Reading a Binding Site: An Antibody Fv Against an Anti-Anti-Sigma Factor

Our target today is an anti-anti-sigma factor from Thioalkalivibrio, or possibly one domain of it. Proteins of this family help control bacterial transcription by binding the anti-sigma factors that hold sigma factors in check.

Here is the target sequence: MSATPSIRQADGNLQVAGRLGFATVADLWAQALPLFRDGSGAYELDVSGVEHVDSAGVALLVEWMRLARERGAGFSIVGAPQAMKDLIRLADLEGLLPVTSFRQDPA

The site we care about is mostly helical. One helical stretch offers Val25, Ala26, Trp29 and Leu33; another runs from Ser55 through Arg71; Ala91 adds a little more helix, and Phe22, Leu93 and Leu96 sit in loops. Look at the character of that surface. There are greasy patches, such as Ala59, Leu60 and Val62, but threaded among them are charges of both signs: Glu63 and Glu70, Arg66, Arg69 and Arg71.

The binder is an antibody Fv, a heavy-chain and a light-chain variable domain, with residues numbered straight along each chain. Here is the starting design: VH: QVQLQESGPGLVKPSETLSLTCAVSGYSISSLYYWGWIRQPPGKGLEWIGSIFLSGVTIYNPSLKSRVTISVDTSKNQFSLKLSSVTAADTAVYYCAGTDVGDSEKENWGQGTLVTVSS VL: QSVLTQPPSVSAAPGQKVTISCSGSSSIVGYLGMSWYQQLPGTAPKKLIYDSNKRPSGIPDRFSGSKSGTSATLGITGLQTGDEADYYCGTWGSIFSGVFGGGTKLEIK

This is the structural model for those sequences.
């Protein structure tokens, strides 16, 4: 059983946890809308808490980037799990989605 | 260069299923595009029917959701629309369209096909 | 059914300017990028504006878009008789929105 999907503002960034995929993207989108405030110069999305990701989850990342850009703000993704990195690469999104750091997995 | 072409019957009887196919050329249907169906009743406005992303994520217009299925055939580089239980109100020009996920400047529409619902 | 409201028609003389409004909810107009489309009779819609205020390559700069609050606006300056068409606002290239306005007929008199 997966953790309940969530996005919340904490520690100066937006933190995502749980499953990021087709079963959760609508809920996560709704949770995130109030967190994209007017006047922010940049949004940092911490995805290190994501336990599972699929193609719908990657689509949500693109939609959150578009939301930030509509407000004239920067957008970056930090703490990306290896599965997410692989999907982004497979989808040819490395030049589009601004992933700036990756989650350190146990060896 | 992406090109889209609708095909299917131009006449459908009431209560039956409207079925259309959009052939995509110049680009893979498996690429990062939103693939959609939009319709326009004669003399009226555009109505979004639904979209599909990455061959599996479908979003439908709530007013049509109970009657709509959009699917992808990757082996034929095509996507399709099925609209069940049609009435005369479903008479419209039907467009398929695609837009790039990462670059919303890139958007291509088919030329449209008229489907008439009549006995 | 459309959550985006446009005036049914506007009119102006050649050389003048017009604006066409598109009003909706904050969850659509306030947060998402809006597109504008021109539809000449008998043709598929052509995208004029994307991401609320950007023009695709090949669209003249006399077409402009803007957004404020819950309203998006298409501006057309230097009106030409070839601009007589139907104009739609909309956003459909997202897994979270798919809607068009009701359309505005622009008449050049």
């Amino acid at each position: 059983m997966s953790a309940t999907p969530s996005i919340r503002q904490a520690d100066g960034n937006l933190q995502v946890a749980g499953r990021l995929g087709f079963a959760t993207v609508a809920d996560l989108w709704a949770q995130a809308l109030p967190l994209f405030r007017d006047g922010s110069g940049a949004y940092e999305l911490d995805v290190s808490g994501v336990e599972h990701v699929d193609s719908a989850g990657v689509a949500l990342l693109v939609e959150w980037m578009r939301l930030a850009r509509e407000r004239g703000a920067g957008f970056s993704i930090v703490g990306a799990p290896q599965a997410m990195k692989d999907l982004i690469r497979l989808a040819d999104l490395e030049g589009l989605l601004p992933v700036t750091s990756f989650r350190q997995d146990p060896a | 260069q992406v090109q889209l072409q609708e095909s299917g019957p131009g006449l459908v009887k009431p209560s039956e299923t409207l079925s259309l196919t959009c052939a995509v050329s110049g680009y893979s249907i498996s690429s990062l595009y939103y693939w959609g169906w939009i319709r326009q009743p004669p003399g009226k406005g555009l109505e979004w029917i639904g979209s599909i992303f990455l061959s599996g994520v479908t979003i439908y217009n709530p007013s049509l959701k109970s009657r709509v299925t959009i699917s992808v055939d990757t082996s034929k580089n095509q996507f399709s629309l099925k609209l069940s239980s049609v009435t005369a109100a479903d008479t419209a020009v039907y467009y398929c369209a695609g837009t790039d996920v990462g670059d919303s400047e890139k958007e291509n529409w088919g030329q449209g096909t008229l489907v008439t619902v009549s006995s | 059914q459309s959550v985006l409201t446009q005036p049914p028609s506007v009119s102006a003389a050649p050389g003048q300017k017009v604006t066409i409004s598109c009003s909706g909810s904050s969850s659509i107009v306030g947060y998402l990028g809006m597109s504008w489309y021109q539809q000449l009779p008998g043709t598929a819609p052509k995208k004029l504006i994307y991401d609320s205020n950007k023009r695709p390559s090949g669209i003249p700069d006399r077409f402009s878009g803007s957004k404020s609050g819950t309203s998006a606006t298409l501006g057309i300056t230097g009106l030409q008789t070839g601009d007589e068409a139907d104009y739609y606002c909309g956003t459909w290239g997202s897994i979270f929105s798919g809607v068009f306005g009701g359309g505005t007929k622009l008449e050049i008199k």

Keep one caution in mind throughout: the structures and the outcomes alike come from a prediction model, so they are reasonable guesses and not laboratory measurements. For the starting design, the model cannot even say with confidence how the antibody sits on the target. Each variant below is compared with the best design found before it.

1. We begin in the third light-chain loop, CDR-L3, with light-chain Trp92→Arg. Per the model, binding after this replacement, relative to the running best, moves downward, so the starting design is kept. A large aromatic side chain gives way to a long, positively charged one. Neither version has a placement we can trust, so the contacts cannot tell us why.

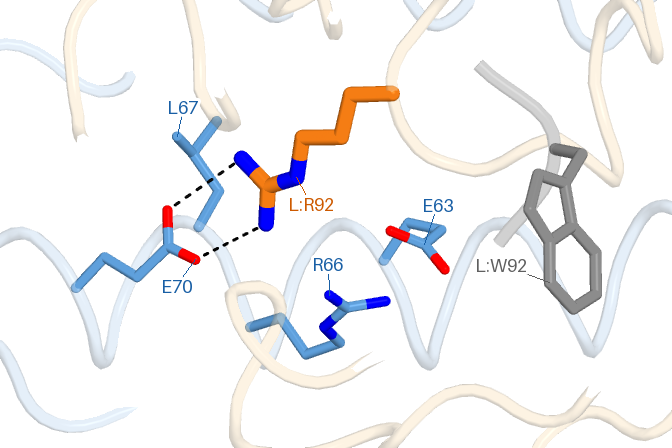
Light-chain Trp92→Arg, with the old side chain in gray, the new one in orange and the target's Glu63, Arg66, Leu67 and Glu70 in blue; the old binder is laid onto the new pose. Dashes in these pictures mark polar contacts in a single prediction; a bond that most other predictions lack is treated as absent in the text.

2. The next variant joins two loops, CDR-H3 and CDR-L2: heavy-chain Val101→Asp / light-chain Asp51→Lys. One would expect it, compared with the running best, to bind the target more weakly, and the starting design stays in place. The first replacement puts an acid where there was a greasy side chain; the second turns an acid into a base. Both changes are drastic, but no reliable pose exists before or after, and the two arrive together. We cannot divide the blame.

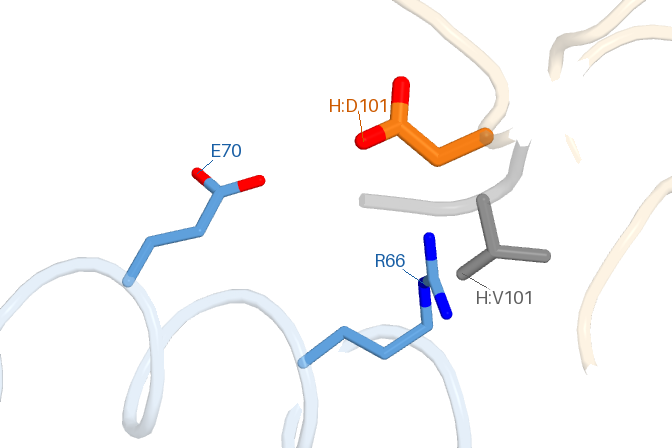
Heavy-chain Val101→Asp and the target's Arg66 and Glu70, with the old binder laid onto the new pose.

3. Now CDR-H1, and a very small edit: heavy-chain Tyr34→Phe, which removes a single hydroxyl group. With Phe34 in place, the binder is predicted to underperform the running best, and Tyr34 is retained. What goes is the side chain's ability to hydrogen-bond through that hydroxyl; the aromatic ring remains. Whether Tyr34 uses it here is not something the model can show, because the pose is still uncertain on both sides.

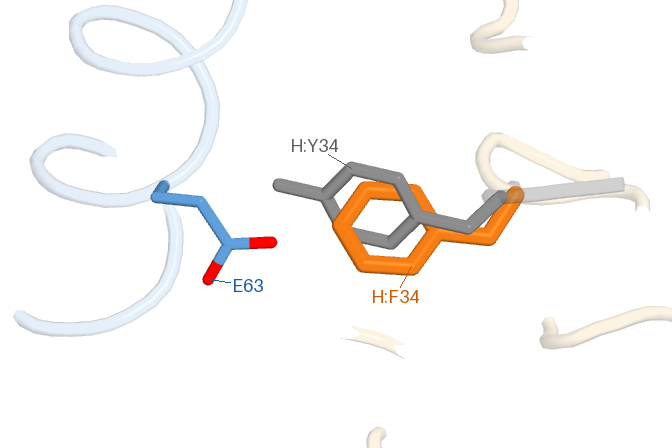
Heavy-chain Tyr34→Phe beside the target's Glu63, with the old binder laid onto the new pose.

4. We return to CDR-H3 for heavy-chain Gly102→Leu. Per the model, binding after this replacement, relative to the running best, moves upward, and by a large margin. This variant becomes the running best. Glycine has no side chain to offer, and its placement was uncertain. Leu102 now rests against the target's Met65, Arg69 and Leu96. A plausible reading is that a greasy side chain here gives the loop something to hold, burying itself against the two hydrophobic residues.

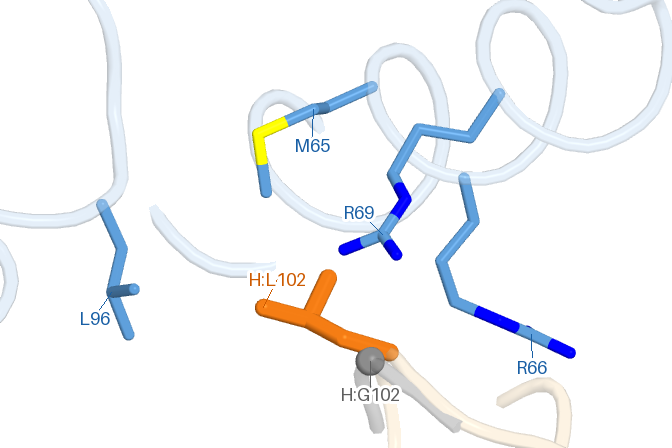
Heavy-chain Gly102→Leu and the target's Met65, Arg66, Arg69 and Leu96, with the old binder laid onto the new pose.

5. With Leu102 carried along, light-chain Trp92→Arg comes round again. One would expect this variant, compared with the running best, to bind the target much more weakly, so Trp92 remains. That may surprise you, because Trp92 itself makes no lasting contact with the target, while Arg92 forms salt bridges with the target's Glu63 and Glu70. But it also lies close to Arg66, a like charge. Elsewhere, heavy-chain Val57 loses its packing on Ala59, and light-chain Ile95 loses its backbone hydrogen bond to Glu63. Perhaps the new attractions do not repay the repulsion and those losses.

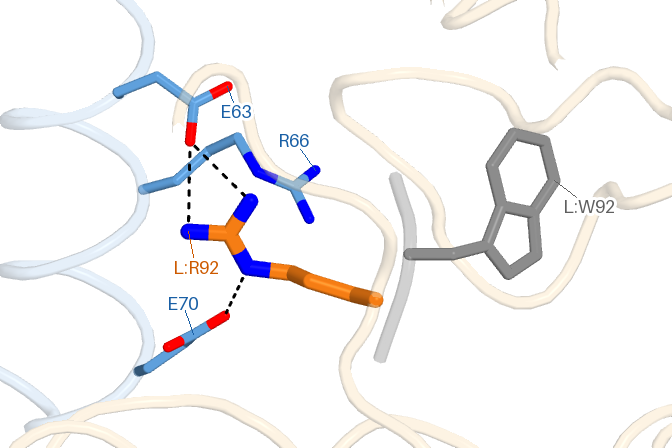
Light-chain Trp92→Arg near the target's Glu63, Arg66 and Glu70, with the old binder laid onto the new pose.

6. In CDR-H1, the replacement is heavy-chain Leu32→Lys. With Lys32 in place, the binder is predicted to underperform the running best, and Leu32 is kept. Leu32 nestles against the target's Leu93 and Leu96; Lys32 holds on to Leu96 alone. There are gains elsewhere, including heavy-chain Val101 against Val62 and a backbone hydrogen bond from heavy-chain Leu102 to Arg69, while light-chain Phe96 lets go of Ala26. The likely problem is a charged side chain set against two leucines, which give it no partner.

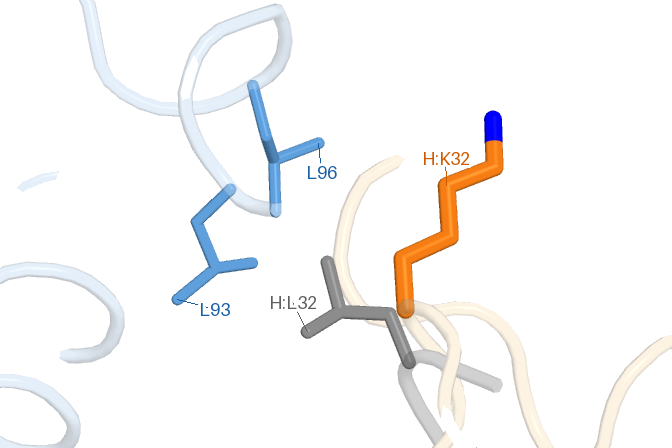
Heavy-chain Leu32→Lys and the target's Leu93 and Leu96.

7. On to CDR-H2, with heavy-chain Phe53→Asp. Per the model, binding after this replacement, relative to the running best, moves sharply downward, so Phe53 stays. The aromatic ring covers the target's Ala59 and Val62. With Asp53, the model no longer offers a placement it trusts. The natural inference is that a small, negatively charged side chain cannot take over greasy packing of this kind.

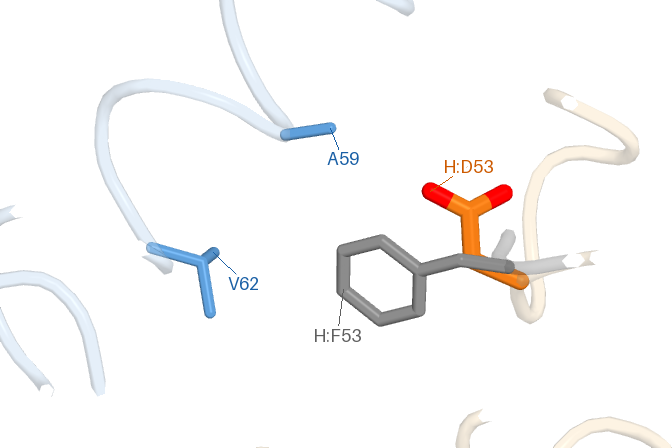
Heavy-chain Phe53→Asp and the target's Ala59 and Val62, with the variant laid onto the earlier design's pose.

8. Two CDR-L3 replacements come together here: light-chain Trp92→Arg / light-chain Ile95→Leu. One would expect this variant, compared with the running best, to bind the target far more weakly, and neither replacement is adopted. Arg92 again lies against the target's Arg66, this time without a salt bridge to set against the like charge. Leu95 still packs on Ala59 and Glu63, as Ile95 does, but the backbone hydrogen bond to Glu63 is gone. The charge clash is a reasonable suspect, though the pair cannot tell us what Leu95 does alone.

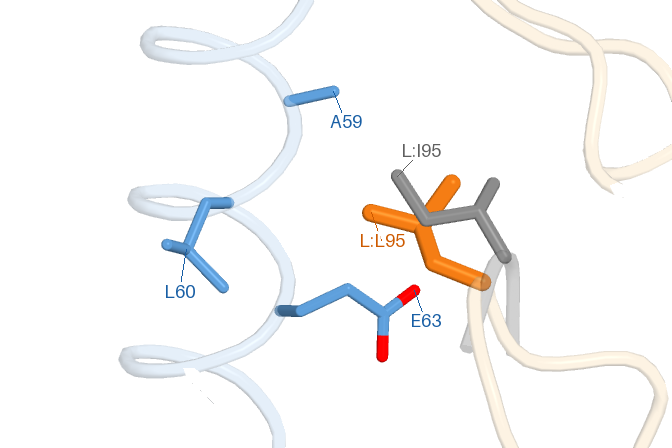
Light-chain Ile95→Leu and the target's Ala59, Leu60 and Glu63.

9. This pair spans both chains: heavy-chain Leu102→Gly / light-chain Ile95→Phe. With both in place, the binder is predicted to underperform the running best by a wide margin, so Leu102 and Ile95 remain. Gly102 gives up Met65 and Arg69 and keeps only a faint touch on Leu96. Phe95 keeps Glu63 but loses Ala59 and the backbone hydrogen bond. Heavy-chain Leu54 and Val57 also come away from Ala59, and light-chain Tyr31 drops its backbone hydrogen bond to Arg71. Losing the leucine side chain probably hurts, but Phe95 may contribute too.

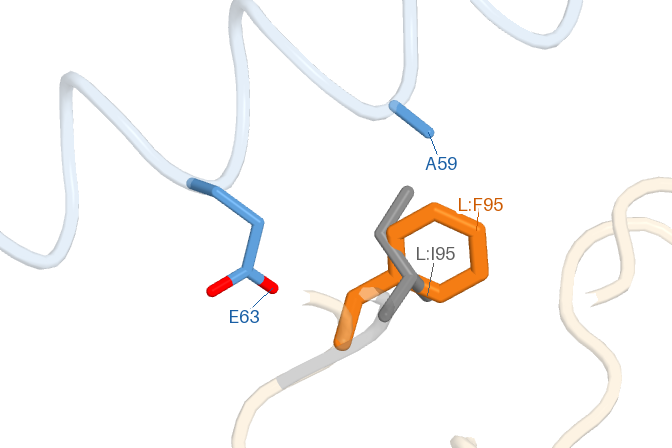
Light-chain Ile95→Phe and the target's Ala59 and Glu63.

10. Back in CDR-H2, we try heavy-chain Gly56→Glu. Per the model, binding after this replacement, relative to the running best, moves neither up nor down, and the design keeps Gly56. The glycine only grazes the target's Phe22, whereas Glu56 packs on Ser55 and hydrogen-bonds to it. Against that, light-chain Tyr31 loses its backbone hydrogen bond to Arg71, and light-chain Phe96 loses Ala26. A polar side chain can evidently find a polar partner here, and the gain may simply be cancelled by the losses.

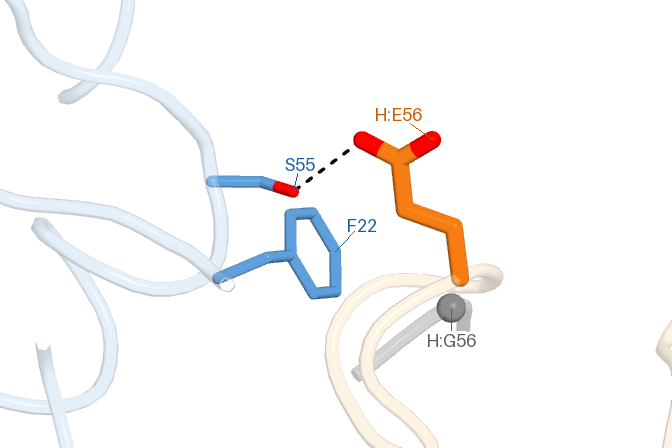
Heavy-chain Gly56→Glu and the target's Phe22 and Ser55.

11. In CDR-L3, the edit is light-chain Phe96→Leu. One would expect this variant, compared with the running best, to bind the target more weakly, and Phe96 is kept. Phe96 is a busy residue, touching the target's Val25, Ala26, Trp29, Leu60 and Glu63. Leu96 is still greasy, yet it keeps only Trp29. Backbone hydrogen bonds from light-chain Tyr31 to Arg71 and from Ile95 to Glu63 vanish as well. It seems that the smaller, non-aromatic side chain does not cover the same ground.

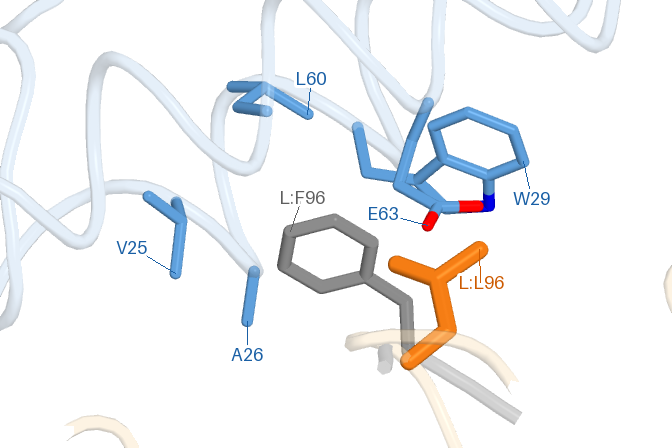
Light-chain Phe96→Leu and the target's Val25, Ala26, Trp29, Leu60 and Glu63.

12. Another pair across the chains, in CDR-H2 and CDR-L2: heavy-chain Leu54→Phe / light-chain Asp51→Glu. With both in place, the binder is predicted to underperform the running best badly, so Leu54 and Asp51 stay. Leu54 packs on the target's Ala59, and Asp51 sits near Glu70, a like charge that Glu51 would not relieve. The variant has no dependable pose, so its contacts do not explain the drop, and this pair cannot say which replacement matters more.

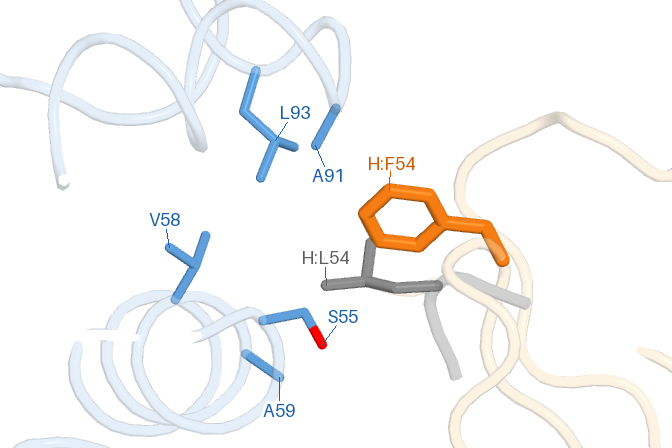
Heavy-chain Leu54→Phe and the target's Ser55, Val58, Ala59, Ala91 and Leu93.

13. Now heavy-chain Leu54→Phe on its own. Per the model, binding after this replacement, relative to the running best, moves steeply downward, and Leu54 is retained. So this replacement is enough, by itself, for a large predicted loss. Phe54 swaps Ala59 for Ala91. Its neighbours suffer: heavy-chain Phe53 leaves Val62, and heavy-chain Val57 leaves both Ser55 and Ala59. Both side chains are hydrophobic, so size is the likelier issue, with the bulkier ring perhaps displacing the loop.

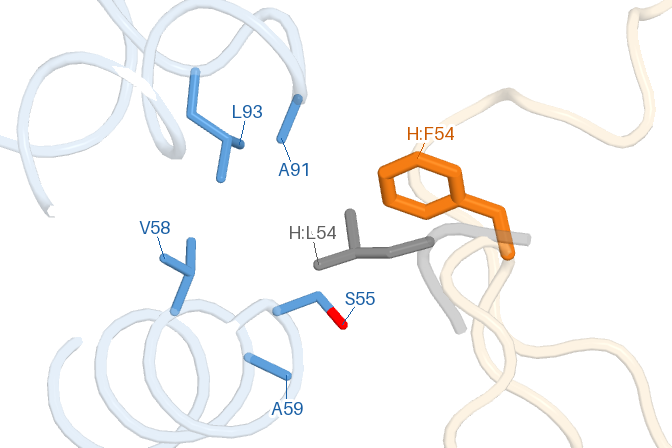
Heavy-chain Leu54→Phe, introduced alone, and the target's Ser55, Val58, Ala59, Ala91 and Leu93.

14. Two neighbours in CDR-L3 change together: light-chain Ile95→His / light-chain Phe96→Tyr. One would expect this variant, compared with the running best, to bind the target just as tightly, and the existing pair is kept. His95 gives up its packing on Ala59 and Glu63 but packs on Trp29, hydrogen-bonds to Glu70, and makes backbone hydrogen bonds to Trp29 and Glu63. Tyr96 keeps its aromatic ring and most of Phe96's contacts, losing only Ala26. Heavy-chain Ser104 also gains a hydrogen bond to Arg66. Gains and losses seem to balance, though we cannot score the two replacements separately.

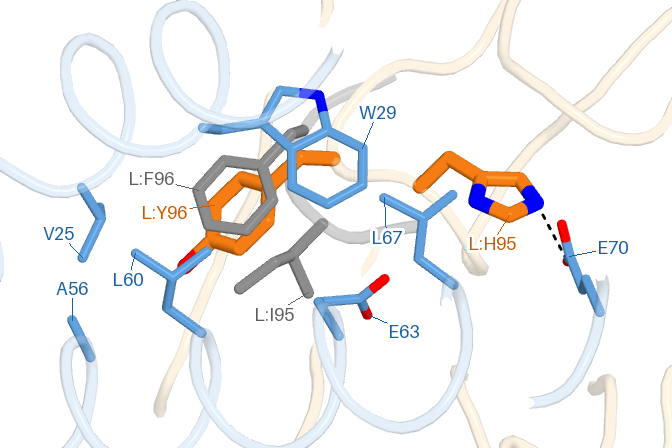
Light-chain Ile95→His and Phe96→Tyr, with the target's Val25, Trp29, Ala56, Leu60, Glu63, Leu67 and Glu70.

15. Tyr34 returns, with company from CDR-L1: heavy-chain Tyr34→Phe / light-chain Leu32→Val. With both in place, the binder is predicted to fall far short of the running best, and neither is carried forward. This time the starting contacts are visible. Tyr34 hydrogen-bonds to the target's Glu63 and packs on it; light-chain Leu32 packs on Trp29. Neither new residue has a trustworthy placement. Losing the hydroxyl, and with it the hydrogen bond to an acid, is a likely part of the story, but the shorter valine may share the responsibility.

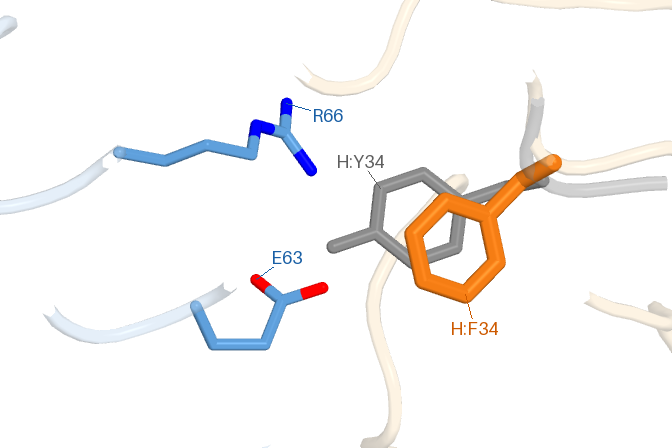
Heavy-chain Tyr34→Phe and the target's Glu63 and Arg66.

16. The next variant pairs CDR-L1 with CDR-L3: light-chain Tyr31→Pro / light-chain Ile95→Leu. Per the model, binding after these replacements, relative to the running best, moves upward, a plain gain, and both are carried forward. Tyr31 packs on the target's Leu33 and Pro34; Pro31 keeps Leu33, exchanges Pro34 for Trp29, and preserves the backbone hydrogen bond to Arg71. Leu95 retains Ile95's packing on Ala59 and Glu63 and its backbone hydrogen bond to Glu63, and adds Leu60. Slightly better greasy coverage may be the reason, but nothing here separates one replacement from the other.

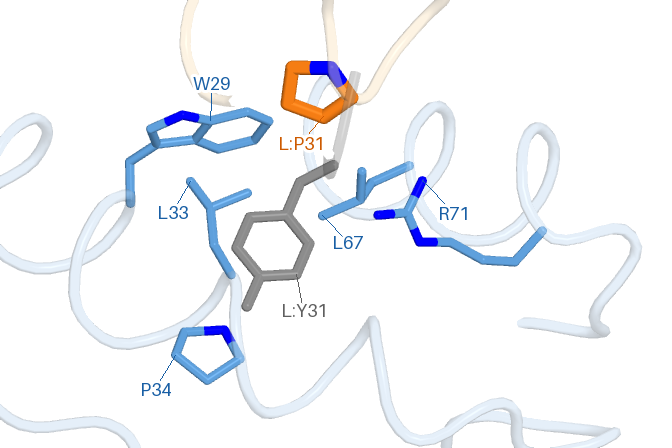
Light-chain Tyr31→Pro and the target's Trp29, Leu33, Pro34, Leu67 and Arg71.

17. On this updated background, light-chain Trp92→Arg is tried once more. One would expect the variant, compared with the running best, to bind the target much more weakly, so Trp92 stays. Trp92 still has no lasting contact of its own, and Arg92 leaves the model without a confident placement. The contacts therefore give no direct explanation, although a positive charge introduced near the target's Arg66 remains a fair suspicion.

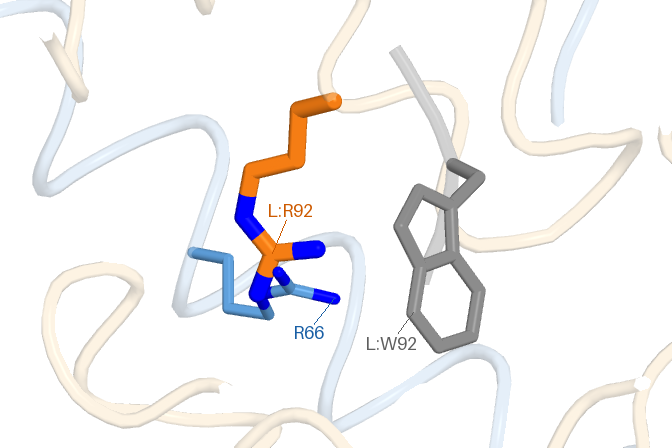
Light-chain Trp92→Arg and the target's Arg66, with the variant laid onto the earlier design's pose.

18. Finally, at the far end of CDR-L3, light-chain Ser97→Tyr. With Tyr97 in place, the binder is predicted to underperform the running best by a large margin, and Ser97 is kept. Neither serine nor tyrosine has a steady contact with the target. The visible change is next door, where light-chain Phe96 loses Val25, Ala26 and Leu60. A bulky side chain beside Phe96 may well be disturbing it.

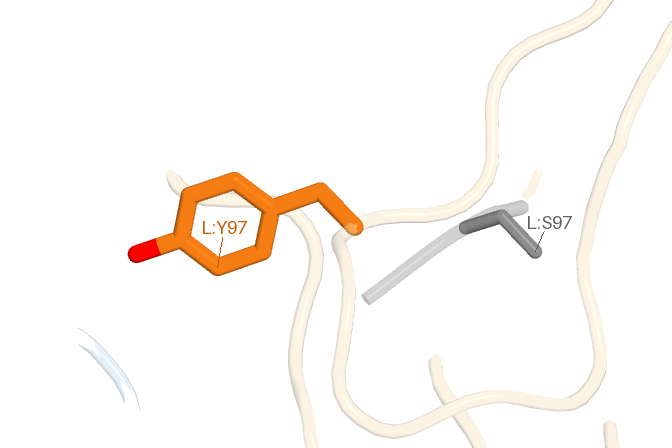
Light-chain Ser97→Tyr, where no target residue is close enough to be drawn.

The overall best is therefore the variant carrying heavy-chain Gly102→Leu, light-chain Tyr31→Pro and light-chain Ile95→Leu. It is predicted to bind far better than the starting design, and the model is confident of its interface. Its sequence: VH: QVQLQESGPGLVKPSETLSLTCAVSGYSISSLYYWGWIRQPPGKGLEWIGSIFLSGVTIYNPSLKSRVTISVDTSKNQFSLKLSSVTAADTAVYYCAGTDVLDSEKENWGQGTLVTVSS VL: QSVLTQPPSVSAAPGQKVTISCSGSSSIVGPLGMSWYQQLPGTAPKKLIYDSNKRPSGIPDRFSGSKSGTSATLGITGLQTGDEADYYCGTWGSLFSGVFGGGTKLEIK

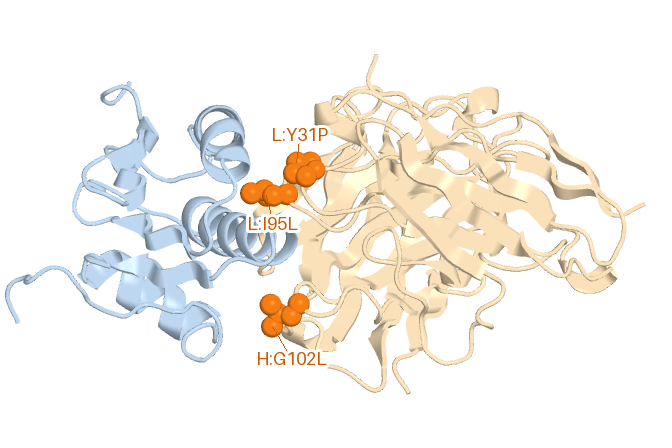
The whole final complex, with the target in pale blue, the binder in pale orange and the side chains that differ from the start shown as orange spheres.

So what does this target want from a binder? The predictions favor hydrophobic side chains matched in size to their patches. In the heavy chain, leucine at 102 has the clearest support, reaching Arg69 and Leu96 in the final complex. Leu32 suits the leucines at 93 and 96, where lysine does worse. Phe53 covers Ala59 and Val62, where aspartate fails badly. Leu54 sits on Ala59, and phenylalanine is predicted to be too much there. Val57 touches Phe22, Ser55, Ala56 and Ala59, though it is never replaced, so its importance is only inferred.

In the light chain, position 96 favors an aromatic ring: leucine does worse, while tyrosine holds level alongside His95. Position 95 looks more tolerant, since histidine and leucine each appear in variants that hold level or improve, but always with another replacement. Proline at 31 comes with the same doubt.

Polar contacts matter where they have a partner. Tyr34 is best left with its hydroxyl, facing Glu63, and backbone hydrogen bonds to Glu63, Arg66 and Arg71 help complete the final interface. What the predictions advise against is arginine at light-chain 92, which does worse every time it appears, even when it finds salt bridges, and bulk at light-chain 97, beside Phe96. The broader lesson is to judge a replacement by what it does to its neighbours as well as by the contacts it makes itself.